# Side-chain preferences of a minibinder against a DUF192 protein

The target was a DUF192 domain-containing protein from Clostridiaceae, possibly a single domain of the full protein.

Target sequence: MKKLVCKDKEICTVYFADNFKDRLLGYMFRKKPHYEAILFKPCSSIHTFFMRFKLDVLFLDKDMVVIKKIERLQNGKIAYEKKGYYVIEAEEGRFSDIEVGDRLKIEDFFKKS

Its binding site combined a helical stretch (Phe20, Lys21, Arg23, Leu24, Leu25), strand residues (Ser45 to His47, Lys77, Ile78, Tyr80) and loops bearing Phe29, Phe49 and Phe50. An 86-residue minibinder addressed this surface mainly through its first, third and fourth helices.

Starting binder: GEEEEEKAMLELLEKSKPKGVAKVTLKIVDKAEEKTKDPKQKEKQKGIIELIKEHAEHLEIIILVAAAVYFGVLAGLSLAEISAIQ

All structures and binding effects described here were predicted, and none was measured. Each mutant was built on and compared with the incumbent, the best design up to that point. Mutations always refer to the binder.

## 1. I63K

Binder Ile63, in helix 4, lay against target Ser45, Ile46, His47 and Ile78. Lysine brought a predicted loss and was dropped. The mutant could not be placed reliably on the target, plausibly because burying a charge against these strands is costly.

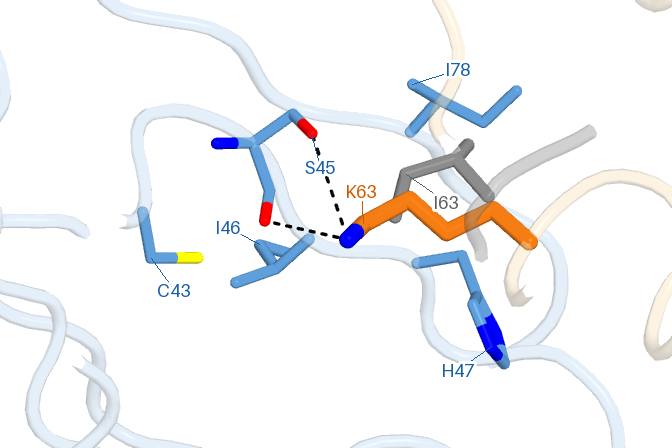
I63K beside target Cys43, Ser45, Ile46, His47 and Ile78, with the old side chain gray, the new one orange and target residues blue. Only one of the repeated predictions is pictured each time, with dashes for its possible hydrogen bonds; only those that persist from model to model count as bonds in the text.

## 2. E2R/E6R/I63V/F71I

In helix 1, Glu2 and Glu6 formed salt bridges with target Arg52 and Lys21, respectively. In helix 4, Ile63 met the target strands and Phe71 met target Phe49. Predicted binding was essentially unchanged, so the incumbent stayed. Both bridges and the contact from position 71 disappeared, while valine kept all four of isoleucine's partners. The lost interactions may have been dispensable, although opposing effects could have cancelled.

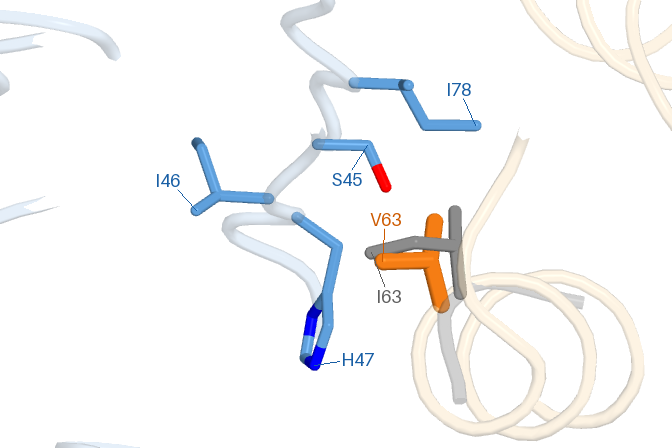
I63V with target Ser45, Ile46, His47 and Ile78.

## 3. I62W/Y70V

Along helix 4, Ile62 touched target Arg23 and Leu24, and Tyr70 touched target Phe49 and Phe50. A large predicted loss ruled out the pair, and no dependable complex emerged. Tryptophan may have crowded the target helix, or valine may have left the aromatic loop uncovered.

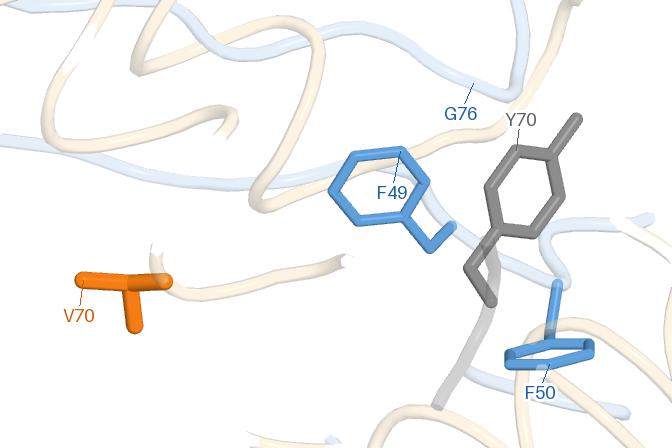
Y70V, laid onto the earlier design's pose, with target Phe49, Phe50 and Gly76.

## 4. E6F/I62M

Binder Glu6 contacted target Lys21 and Leu25, while binder Ile62 rested on target Arg23 and Leu24. The result was a predicted loss, and neither mutation was kept. The binding geometry was too uncertain for contacts to explain why.

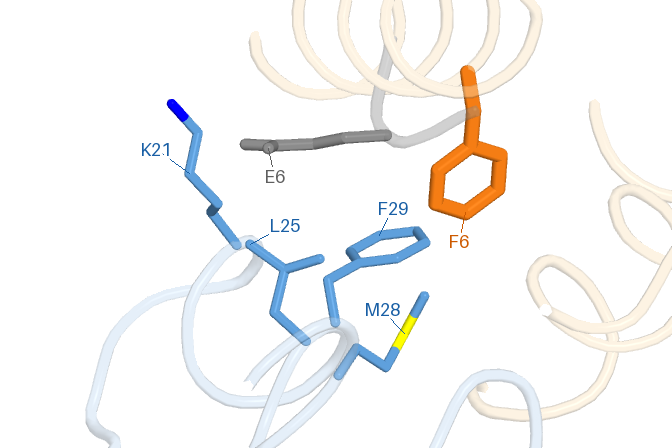
E6F near target Lys21, Leu25, Met28 and Phe29.

## 5. E5I

Glu5, in helix 1, sat against target Phe29 and Phe50. Isoleucine produced a predicted gain, and this mutant became the incumbent. The new residue touched the same two rings, suggesting that a hydrocarbon side chain suited them better than a carboxylate, which prefers to stay hydrated.

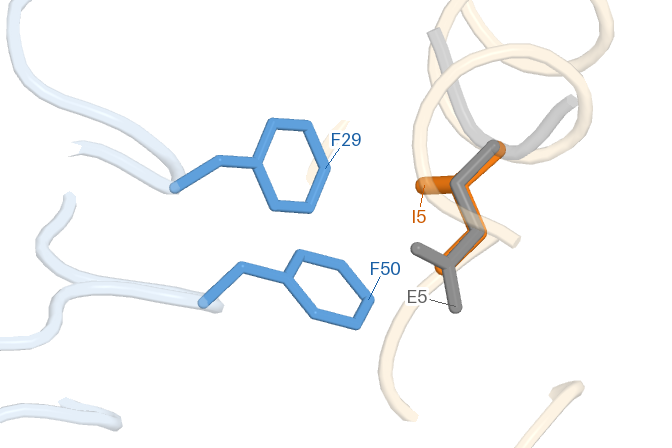
E5I against target Phe29 and Phe50.

## 6. I62E

Binder Ile62, next to target Arg23 and Leu24, was now changed alone. A predicted gain followed, and glutamate was carried forward. It retained both neighbors, reached target Phe20 and formed a salt bridge with Arg23, although binder Glu6 lost its bridge to target Lys21. Glutamate's methylene groups probably preserved the packing while its tip complemented the arginine.

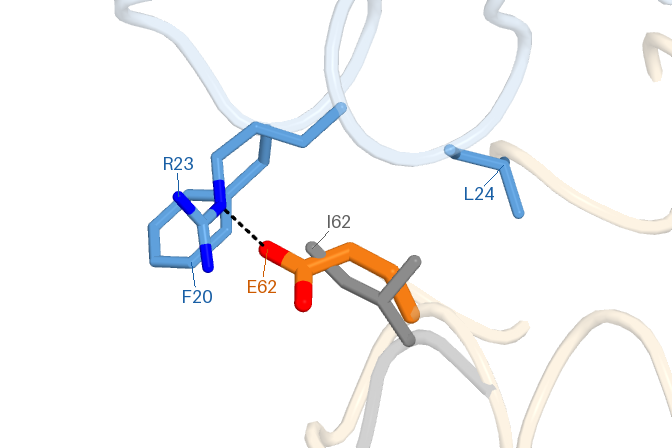
I62E with target Phe20, Arg23 and Leu24.

## 7. E2I/L10K/L13F/Y70E

In helix 1, Glu2 contacted target Phe29 and Arg52, Leu10 met target Lys21 and Leu24, and Leu13 met target Phe20 and Leu24. Binder Tyr70 covered target Phe49 and Phe50. The combination was discarded after a predicted loss. Each position kept only the first of its two partners, and binder Lys10 stood close to the positive target Lys21. Repulsion and thinner packing were both plausible causes.

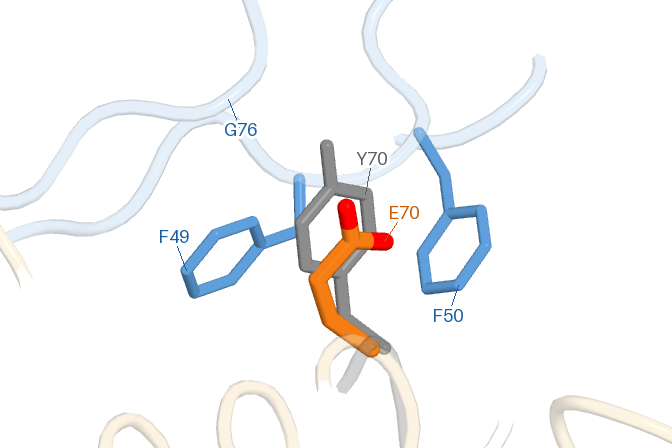
Y70E beside target Phe49, Phe50 and Gly76.

## 8. L10F/I48T

Binder Leu10 touched target Lys21 and Leu24, and Ile48, in helix 3, touched target Lys77 and Ile78. Together the mutations gave a predicted gain and entered the incumbent. Phe10 extended to target Leu25, while Thr48 added target Phe49 and a hydrogen bond to the backbone of target Gly76. The broader ring, the new hydroxyl or both could have been responsible.

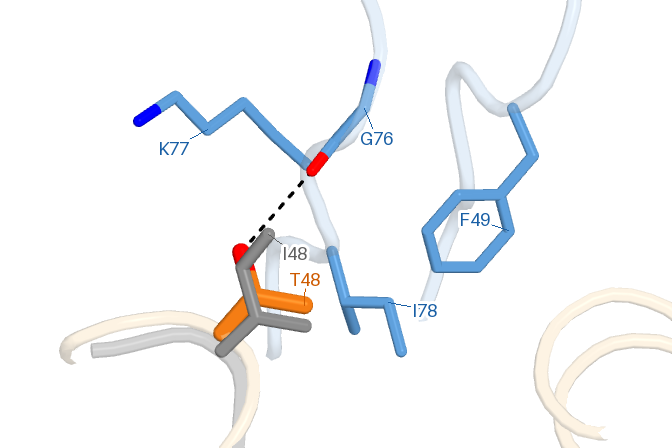
I48T among target Phe49, Gly76, Lys77 and Ile78.

## 9. E6W/L51I

Binder Glu6 now lay on target Leu25 and Phe29, and Leu51, in helix 3, on target Ile78. This mutant showed a predicted loss and was set aside. Ile51 kept its partner, but Trp6 met target Met28, Phe29 and Phe50, while binder Glu2 and Ile5 lost contact with Phe29. The bulky indole may have displaced the start of helix 1.

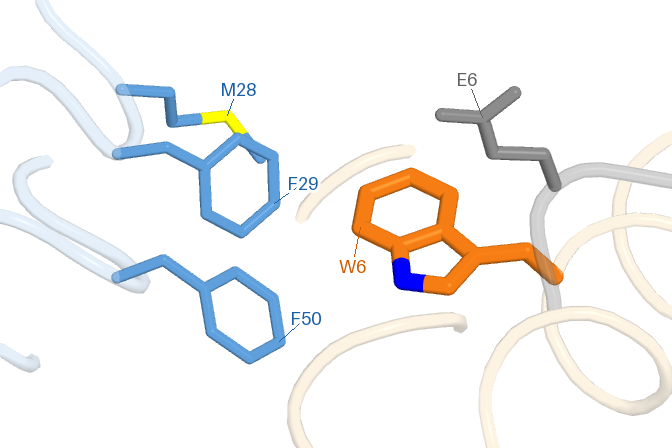
E6W with target Met28, Phe29 and Phe50, the old binder laid onto the new pose.

## 10. E2W/I5Y/T48Y/L59S

Binder Glu2 and Ile5 shared target Phe29, binder Thr48 bonded to target Gly76, and the binder's loop residue Leu59 leaned on target Ile78 and Tyr80. The predicted loss was large, leaving the incumbent in place. The new helix 1 rings still reached Phe29, but Tyr48 made no lasting contact and Ser59 only grazed the target. Poorer anchoring around the target strands was a likely contributor.

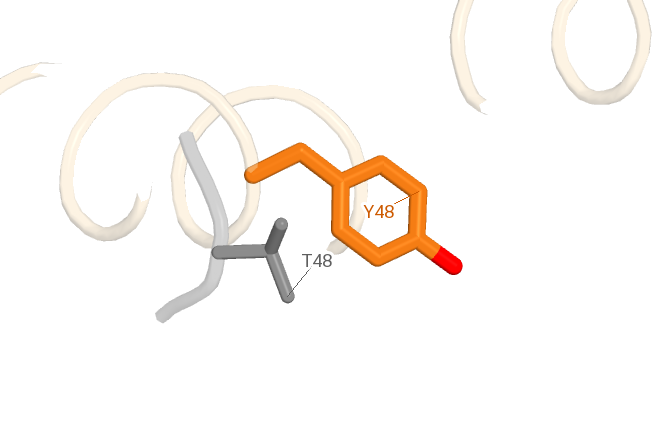
T48Y, the old binder laid onto the new pose, with no target residue near enough to draw.

## 11. H55E/I63V

His55, in helix 3, touched target Tyr80, and binder Ile63 still met target Ser45, Ile46, His47 and Ile78. Both mutations were adopted on a predicted gain. Their partners stayed the same, and binder Glu60 added packing against target Ser45. The smaller valine might have let the neighboring loop settle, but it had also appeared in the neutral mutant 2, so the cause remained unclear.

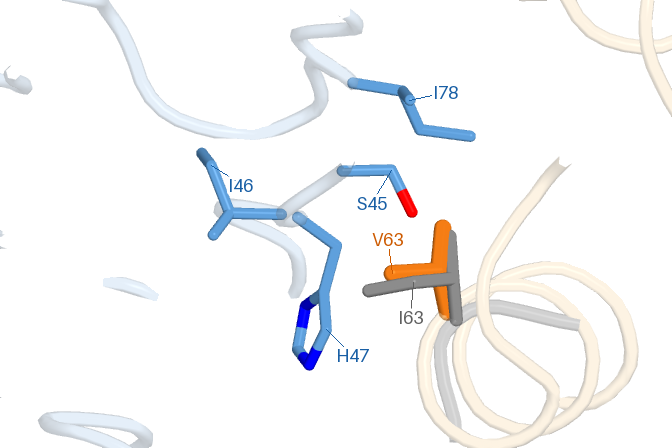
I63V against target Ser45, Ile46, His47 and Ile78.

## 12. E2P

Binder Glu2 rested on target Phe29 and paired with target Arg52. Proline made no appreciable predicted difference and was not retained. It kept the ring contact without the salt bridge, while binder Glu6 regained its bridge to target Lys21. The Arg52 pairing thus seemed minor or easily offset.

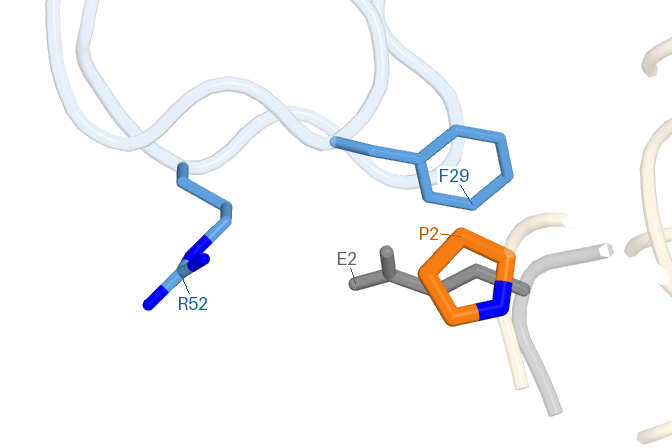
E2P near target Phe29 and Arg52.

## 13. E6I/L13R/E55H/I61P

On the binder, Glu6 touched target Leu25 and Phe29, Leu13 touched target Phe20, Glu55 touched target Tyr80, and Ile61 had no stable partner. A predicted gain made this mutant the incumbent, restoring histidine at position 55. The first three positions kept their partners, and Pro61 brushed target Phe20. Isoleucine may have matched its nonpolar surroundings better, and proline often suits a helix's first turn, but neither was tested alone.

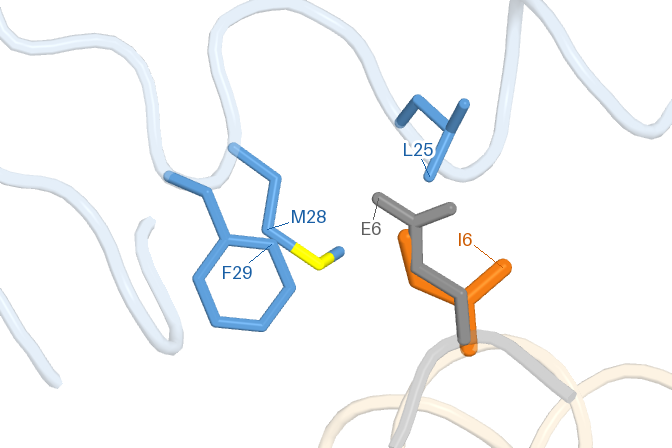
E6I with target Leu25, Met28 and Phe29.

## 14. F71E

Binder Phe71 lay against target Phe49. Glutamate caused a predicted loss and was rejected. It scarcely reached the ring, and binder Thr48 lost its hydrogen bond and part of its packing. Since mutant 2 had tolerated isoleucine here, the added charge may have mattered more than the missing aromatic contact.

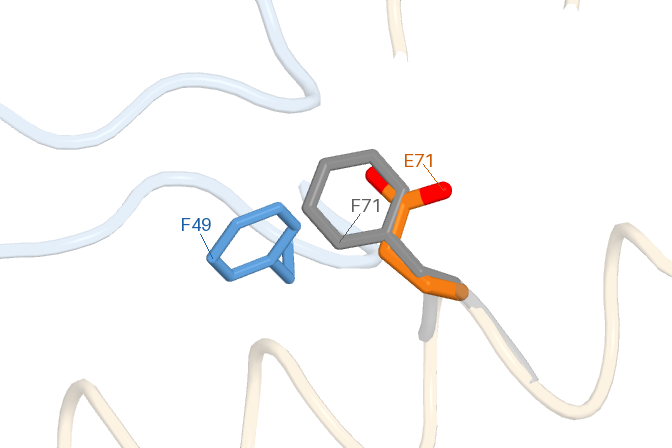
F71E beside target Phe49.

## 15. R13Y/I52V

Binder Arg13 contacted target Phe20, and Ile52, in helix 3, contacted target Ile78. The prediction stayed about level, and the incumbent was kept. Tyrosine still met Phe20, whereas valine only skimmed Ile78. Either both positions were tolerant or their effects balanced.

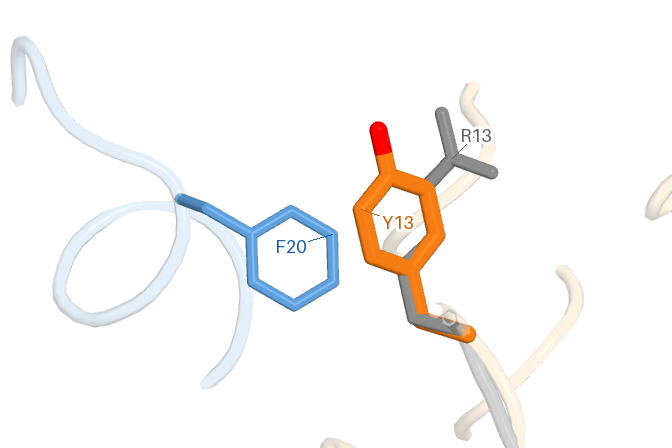
R13Y next to target Phe20.

## 16. M9Q/F10T

In helix 1, Met9 spanned target Leu24, Met28 and Phe50, and Phe10 covered target Phe20, Lys21 and Leu24. The pair led to a predicted loss and was not adopted. Gln9 retained only target Leu24, and Thr10 only target Phe20. The polar replacements probably left too much hydrophobic surface uncovered.

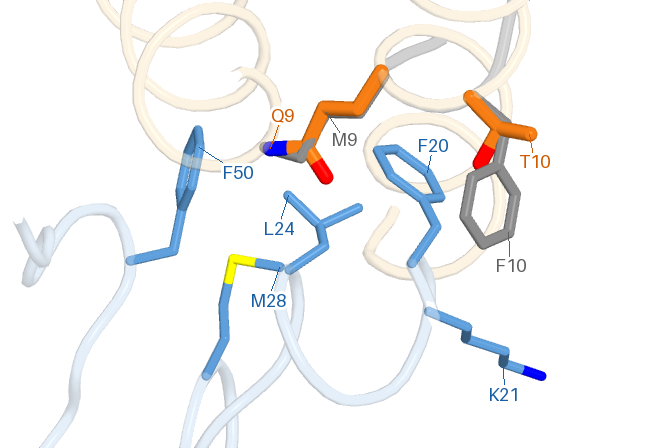
M9Q/F10T with target Phe20, Lys21, Leu24, Met28 and Phe50.

## The best design and what the target favors

Mutant 13 was the best overall, with a large predicted gain over the start and a confidently modelled interface. It carried E5I/E6I/L10F/L13R/I48T/I61P/I62E/I63V.

Final binder: GEEEIIKAMFELREKSKPKGVAKVTLKIVDKAEEKTKDPKQKEKQKGTIELIKEHAEHLEPEVLVAAAVYFGVLAGLSLAEISAIQ

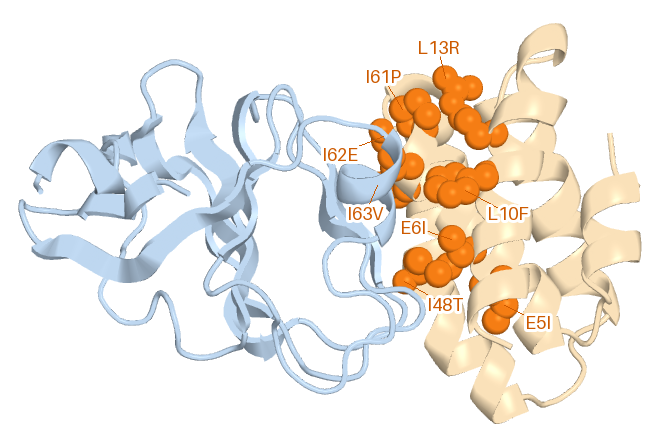
The final complex, with the target pale blue, the binder pale orange and side chains that differ from the start as orange spheres.

The predictions favored broad nonpolar coverage. In helix 1, this meant isoleucine at positions 5 and 6 against target Phe29, with methionine at 9 and phenylalanine at 10 around target Leu24. Elsewhere it meant leucine at 59 and a compact aliphatic residue at 63 on the target strands, and aromatic rings at 70 and 71 beside target Phe49.

Polar groups were favored where they had a partner: glutamate at 62 opposite target Arg23, glutamate at 60 along target Ser44 and Ser45, and threonine at 48 by the backbone of target Gly76. Among the gains, only E5I and I62E were isolated. Positions 2 and 13 appeared permissive.

The predictions argued against lysine at 63 and glutamate at 71. Less directly, since the evidence came from combined mutations, they disfavored aromatic bulk at 6, 48 and 62, polar residues at 9, 10 and 59, and removal of the ring at 70.